# Mutating a minibinder against a DUF402 domain-containing protein

The target is a DUF402 domain-containing protein from Corynebacterium.

Target sequence: MADLHPVKEETFAISEMTNIDPKGFTREVDIYRVIPTPRGDVLYMARTTPGHPRFHYLESWLIPHLAIRVNKFHFFEGISPTQDLYIDIALIDNSDADVWHTKDIYIDVVTHHGSRIQMLDLDELGEAISAGVVALDDVHAGLTSAQRVMDGIYLHGSARMWLEQEGVQLHSEVK

Starting binder: GINLTGDEVVNNPERKATAQRLMLELYEAEPSKQADIVAKLSDEELDILKAFYLKYRHYMNLPDSMSDFLDKLVQ

This is the structural model for those sequences.
């Protein structure tokens, strides 16, 4: 089957206006904004995605107290996906206010226009656990986050409504 | 063959369109078909694809199967 990948980590260097991907490549970032909320800071990031065949821009909200990264992709004209939000279950370290770190815990939740949702890659997490490549404390935190996301969407009817109840508004700065 | 730079691809509208079309074809294909798609490319199309990928691979958020394949291709 597919090759098992290690836990993917990214770095978000706010003053430098850069994002470092899991392979160590540096990306330029157009916008960083730290958004205070009653439950903690949220980091907003916006950047281009040159070369990607389906989308040309990415906005992310890193939400440490919920252990998620919420992504909004902006697709090329003529590509009409049903996808709305792509939510990574990710542990987020913002102990350094200027340099945030993420650790992706495999699980993704994808929301679609018209209320359909998908949970993805639980099987990959299972393989990672069996192979011992993810720490059990990280697994526990990731599963807790995934359960919270699904419960929140179910209770509130959408990810945006749930996040609003959590004090997070997904205001796009891309028009 | 003639080696192209990423800039020579993206600053030429026909080459850029070729690169974008090939990337989309690989993206939408089953991973098991990626080698077959590349095997049918002309030398020029292959040079265009490689130069485009090398220029932009840091910025793409491609599925792992596709990025692993393309990284191997450009070695």
């Amino acid at each position: 089957m597919a090759d098992l990948h290690p836990v993917k980590e990214e770095t978000f260097a706010i003053s430098e206006m850069t994002n470092i991907d899991p392979k160590g490549f540096t990306r330029e970032v157009d916008i960083y904004r730290v958004i205070p909320t009653p439950r903690g800071d949220v980091l907003y990031m916006a950047r281009t995605t040159p070369g990607h065949p389906r989308f040309h821009y990415l906005e992310s909200w890193l939400i440490p107290h919920l252990a998620i990264r919420v992504n909004k992709f902006h697709f090329f004209e003529g590509i009409s996906p049903t996808q709305d939000l792509y939510i990574d279950i990710a542990l987020i370290d913002n102990s350094d206010a200027d340099v945030w770190h993420t650790k992706d815990i495999y699980i993704d939740v994808v929301t679609h226009h018209g209320s359909r949702i998908q949970m993805l890659d639980l099987d990959e997490l299972g393989e990672a656990i069996s192979a011992g490549v993810v720490a059990l404390d990280d697994v526990h935190a990731g599963l807790t986050s995934a359960q919270r996301v699904m419960d929140g969407i179910y209770l509130h009817g959408s990810a945006r409504m749930w996040l609003e109840q959590e004090g997070v508004q997904l205001h796009s700065e891309v028009k | 063959g003639i080696n192209l730079t990423g800039d020579e691809v993206v600053n030429n509208p026909e080459r850029k369109a070729t690169a974008q079309r090939l990337m989309l074809e690989l993206y939408e294909a089953e991973p098991s078909k990626q080698a077959d798609i590349v095997a049918k490319l002309s030398d020029e199309e292959l040079d265009i694809l490689k130069a485009f990928y090398l220029k932009y691979r840091h910025y793409m958020n491609l599925p792992d199967s596709m990025s692993d394949f393309l990284d191997k291709l450009v070695q």

All structures and binding effects here are computed rather than measured, and may be mistaken.

## Leu62 to Ser

The binder's loop residue Leu62 only grazes the target's His52 and Pro53. The Ser variant is predicted to be a much weaker binder than the parent, the starting sequence. It has no reliable modelled pose. Such light contacts cannot explain this, so leucine may help shape the loop.

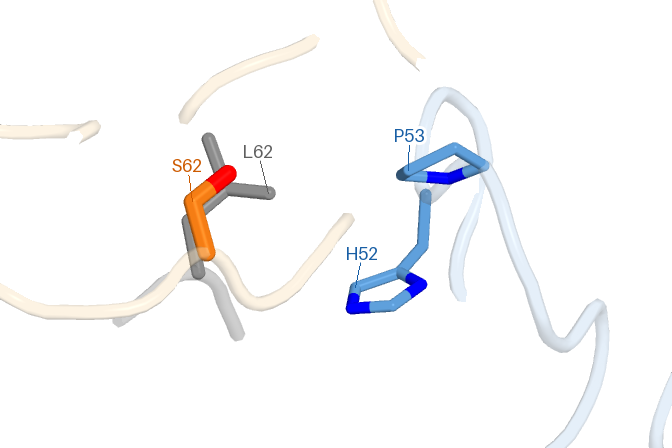
Leu62 (gray) to Ser (orange), overlaid on the parent's pose, with target His52 and Pro53 (blue). In every panel, a dashed line is a polar contact in that particular model; the text counts only contacts that most of the models share.

## Glu28 to Asp, Phe52 to Leu, Asp64 to Arg

Binder Glu28 forms a salt bridge with target Arg54, Phe52 rests on target Gly51, and Asp64 engages target His5 and Lys8. Were the binder to take on these mutations, the predicted result would be a loss of binding. Asp28 keeps its bridge, Leu52 scarcely reaches Gly51, and Arg64 trades its partners for target Glu124. Either disruption could be responsible.

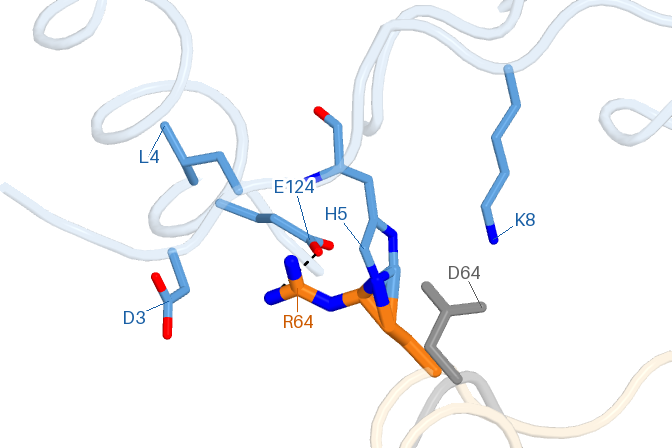
Asp64 to Arg, with target His5, Lys8 and Glu124.

## Asp71 to Glu

Binder Asp71, in helix 5, pairs with target Lys23. Versus the parent sequence, the Glu variant is probably the weaker binder. The salt bridge disappears although the charge remains, suggesting that the extra methylene misplaces the carboxylate.

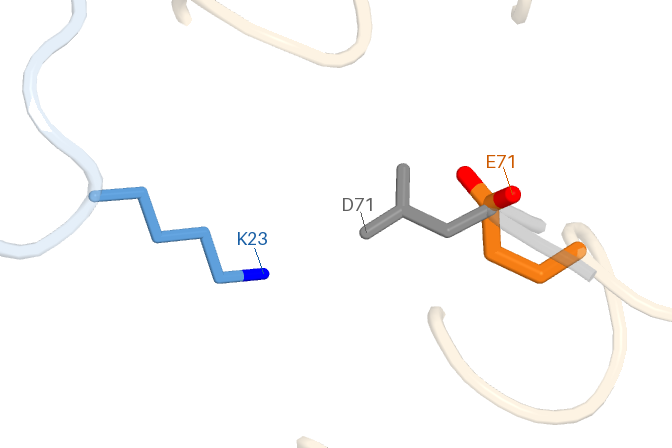
Asp71 to Glu, with target Lys23.

## Met60 to Ser, Leu62 to Gln, Asp64 to Asn

Binder Met60 lies against target Gly51, Leu62 brushes target His52 and Pro53, and Asp64 contacts target His5 and Lys8. Judged against the parent, this trio confers greatly diminished predicted binding. No dependable pose emerges. Losing Leu62 might suffice, but the effects cannot be separated.

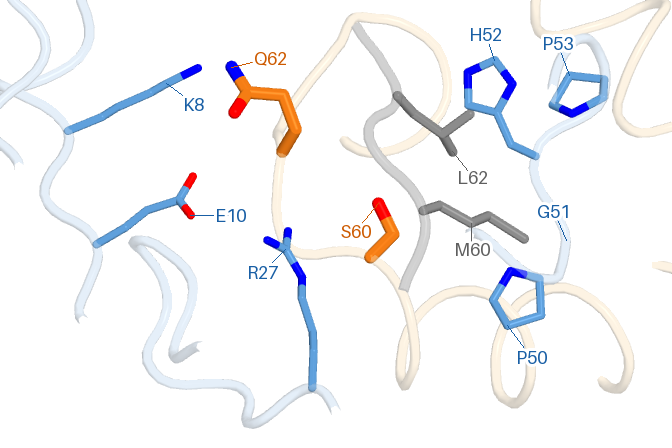
Met60 to Ser and Leu62 to Gln, overlaid on the parent's pose, near target Pro50 to Pro53.

## Leu62 to Phe

An aromatic ring replaces the binder leucine beside target His52 and Pro53. This variant is predicted to bind far more weakly than the parent. Again the pose is uncertain. Since both a small polar residue and a larger hydrophobic one fare badly, leucine's particular shape seems to matter.

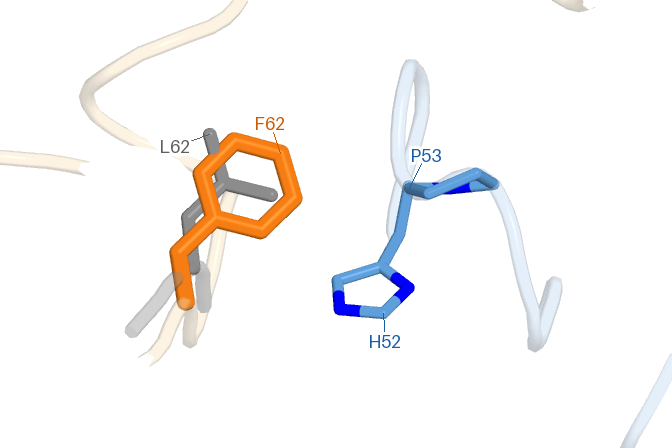
Leu62 to Phe, with target His52 and Pro53.

## Leu24 to Glu, Glu28 to Asp, Asp64 to Glu

Binder Leu24 touches target Pro53, Glu28 pairs with target Arg54, and Asp64 engages target His5 and Lys8. With these mutations, the expected result is essentially no change in binding, so the parent stays. All three keep their partners. Glu64 also approaches the like-charged target Glu124, while binder Asn61 and Leu62 settle against target Phe55 and His52, respectively. Gains and losses may cancel.

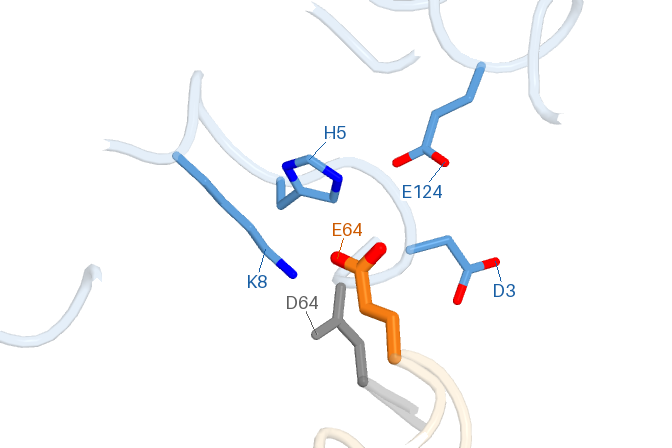
Asp64 to Glu, with target His5, Lys8 and Glu124.

## Glu28 to Asp

Here only the binder's helix 2 partner for target Arg54 changes. Versus the parent, the Asp variant is probably the stronger binder, and it becomes the new parent. The salt bridge persists, so the contacts do not explain the gain; a shorter side chain may simply fit more comfortably.

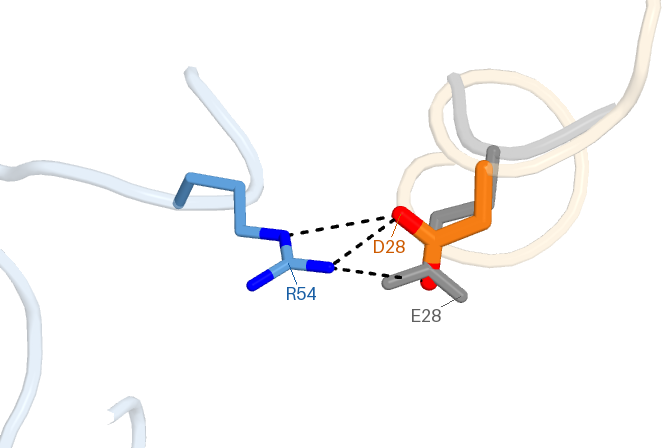
Glu28 to Asp, with target Arg54.

## Tyr59 to Asp, Leu62 to Tyr, Asp64 to Asn

Binder Tyr59 lies against target Arg27 and Pro50 and makes a backbone hydrogen bond with target Arg47. Leu62 touches target His52, and Asp64 engages target His5 and Lys8. Judged against the parent, the mutations sharply diminish predicted binding. No trustworthy pose results. Losing the Tyr59 ring could contribute, but so could replacing Leu62.

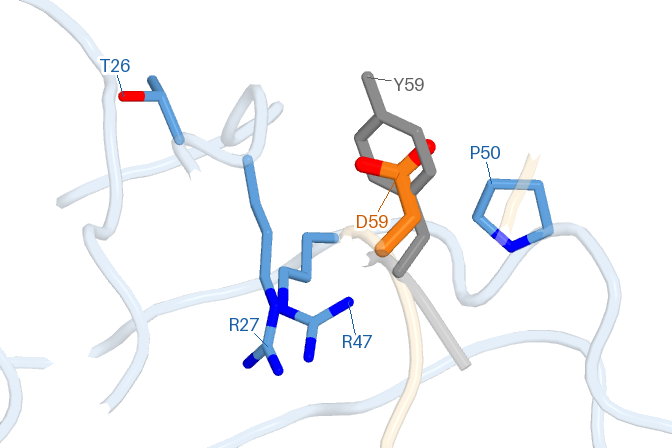
Tyr59 to Asp, with target Arg27, Arg47 and Pro50.

## Met60 to Asn

Binder Met60 now covers target Gly51 and His52. The Asn variant is predicted to bind about as well as the parent, and is not kept. Asn60 retains only His52, binder Arg57 gains target Phe25, and binder Asp64 loses its hydrogen bond to target His5. A long hydrophobic side chain appears unnecessary here.

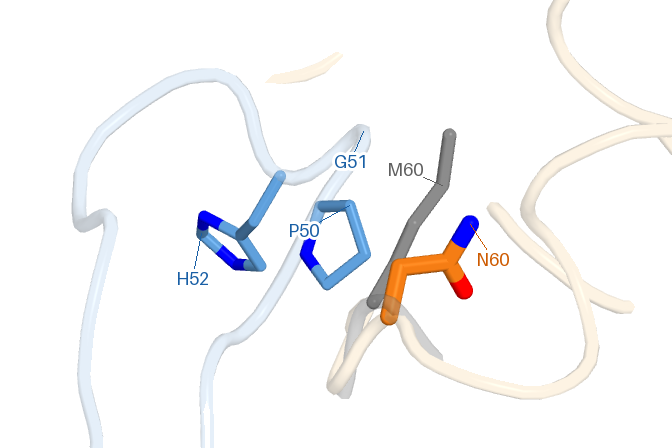
Met60 to Asn, with target Pro50, Gly51 and His52.

## Asn61 to Gln

Binder Asn61 hydrogen-bonds to target Arg47 and touches target Phe55. Were the binder to take on Gln, the predicted result would be improved binding, and this mutation is carried forward. Gln61 reaches target Phe55, Leu58 and Phe73, so its extra length probably buries more hydrophobic surface. The hydrogen bond to target His5 also passes from binder Asp64 to Asp68.

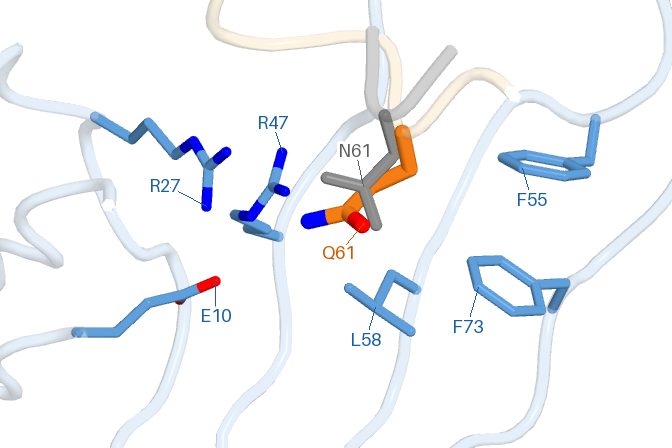
Asn61 to Gln, with target Arg47, Phe55, Leu58 and Phe73.

## Asp28 to Asn, Phe52 to Tyr, Asp68 to Leu

Binder Asp28 pairs with target Arg54, Phe52 rests on target Gly51, and Asp68 hydrogen-bonds to target His5 and the backbone of target Asp3. Versus the parent, this design is probably the weaker binder. Tyr52 keeps its contact, but Asn28 and Leu68 hardly reach their partners. Binder Ser65 and Lys72 also release target Ala2 and Asp3. A looser hold on the target's N-terminus is one plausible cause.

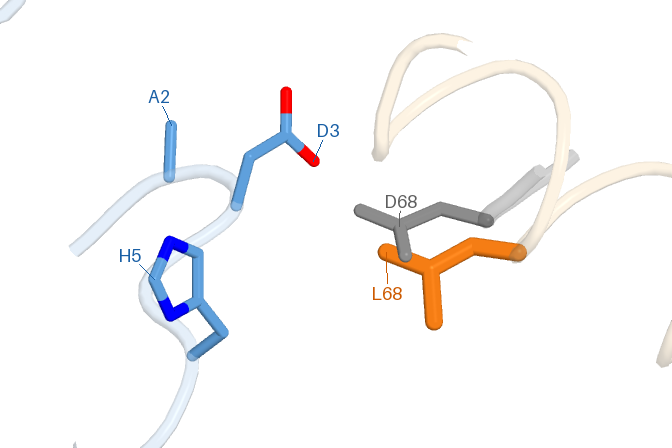
Asp68 to Leu, with target Ala2, Asp3 and His5.

## Met60 to Ala

This mutation trims the binder side chain covering target Gly51 and His52 to a methyl group. Judged against the parent, it confers much poorer predicted binding. Ala60 only skims target Arg27 and Pro50, and binder Ser65 and Asp68 lose contacts with target Ala2 and Asp3. Despite new contacts from binder Arg57 and Gln61, the loop may sit less favorably in this model.

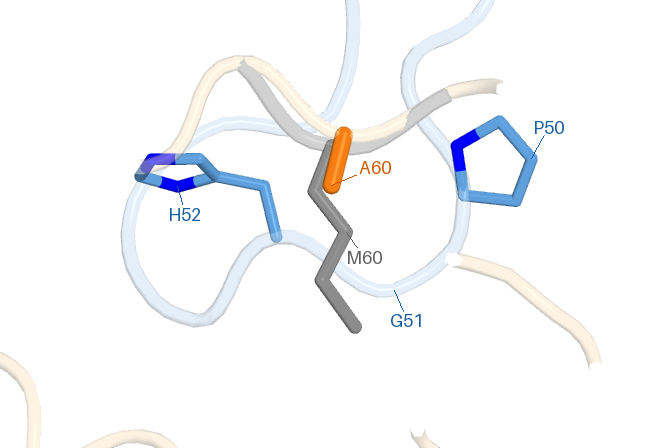
Met60 to Ala, with target Pro50, Gly51 and His52.

## Gln20 to Glu, Gln34 to Arg, Met60 to Ala

Neither binder glutamine touches the target consistently, while Met60 covers target Gly51 and His52. This variant is predicted to be a stronger binder than the parent, and all three mutations are kept. Glu20 and Arg34 make no lasting target contact, but Ala60 now holds both of methionine's partners. The two charges may act indirectly, through the binder's fold or electrostatics; the contacts do not explain the reversal.

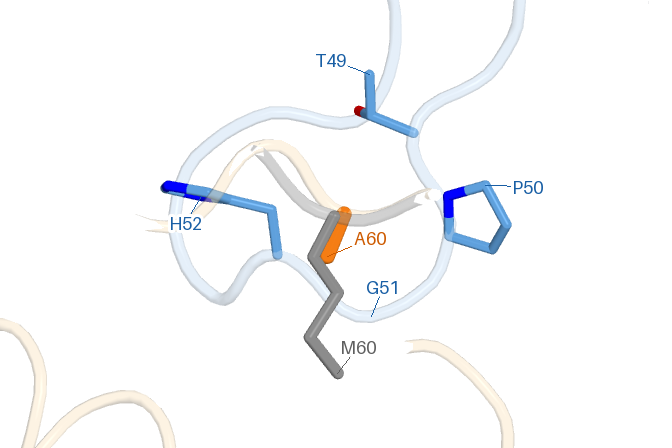
Met60 to Ala, with target Thr49 to His52.

## Asp71 to Leu

Binder Asp71 still pairs with target Lys23. With Leu here, the expected result is a loss of binding. Leu71 finds no partner, binder Arg57 sits near the like-charged Lys23, and binder Asp68 releases target Asp3 and His5, though binder Asp64 regains its His5 hydrogen bond. As with Glu71, losing the salt bridge is the likely cost.

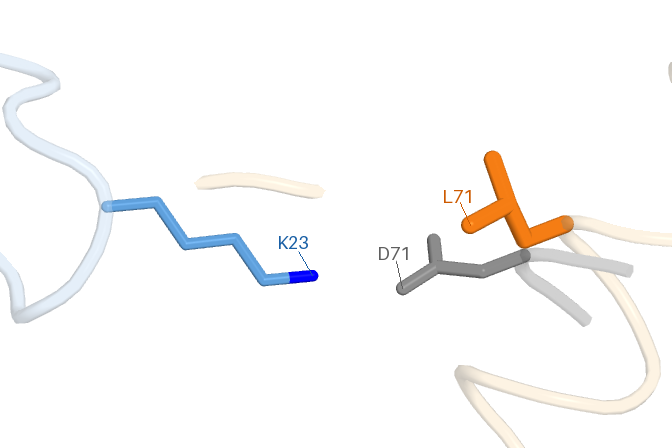
Asp71 to Leu, with target Lys23.

## Asp28 to Ala

Binder Asp28 forms the salt bridge with target Arg54. Versus the parent, the Ala variant is probably an equally good binder, and the parent stays. The bridge vanishes, as do a hydrogen bond from binder His58 to target Asp21 and binder Asp68's packing against target Asp3. The bridge evidently adds little, so shortness may matter more than charge here.

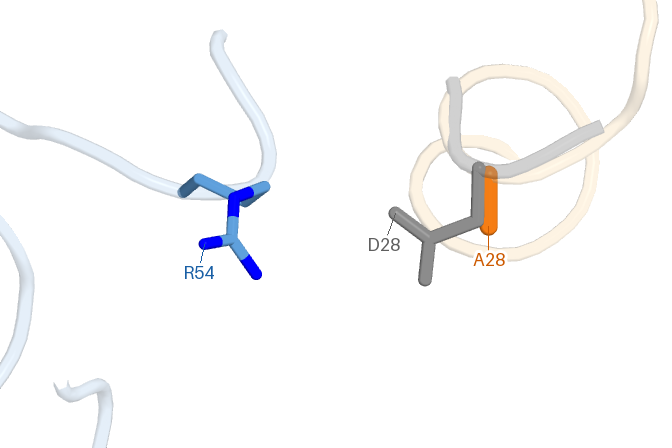
Asp28 to Ala, with target Arg54.

## What this target wants from a binder

The best design carries Gln20 to Glu, Glu28 to Asp, Gln34 to Arg, Met60 to Ala and Asn61 to Gln. It is predicted to bind far better than the starting sequence, with a confidently modelled interface.

Final binder: GINLTGDEVVNNPERKATAERLMLELYDAEPSKRADIVAKLSDEELDILKAFYLKYRHYAQLPDSMSDFLDKLVQ

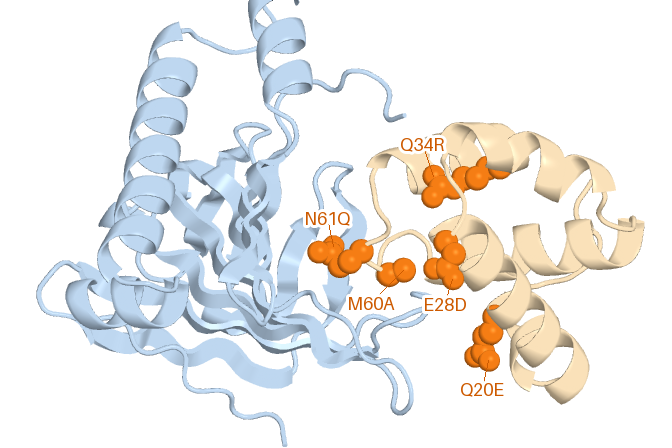
The final complex, with the target pale blue, the binder pale orange and the mutated side chains as orange spheres.

The predictions favor covering the target's Pro50 to Arg54 loop with hydrophobic and aromatic binder residues: Met23, Leu24, Tyr27, Phe52 and Tyr56, though none was tested alone. In the binder's loop, His58 and Tyr59 supply packing and backbone hydrogen bonds, and Gln61 reaches the target's Phe55, Leu58 and Phe73 while hydrogen-bonding to its Arg27 and Arg47. Binder position 62 favors leucine, and position 28 a short side chain.

Along binder helix 5, the predictions favor Asp71 opposite target Lys23 and, less certainly, an acid at 64 for target Lys8 and Asp68 for the target's N-terminus. They argue against replacing Leu62, changing Asp71 even to Glu, or introducing Ala60 without the accompanying Glu20 and Arg34.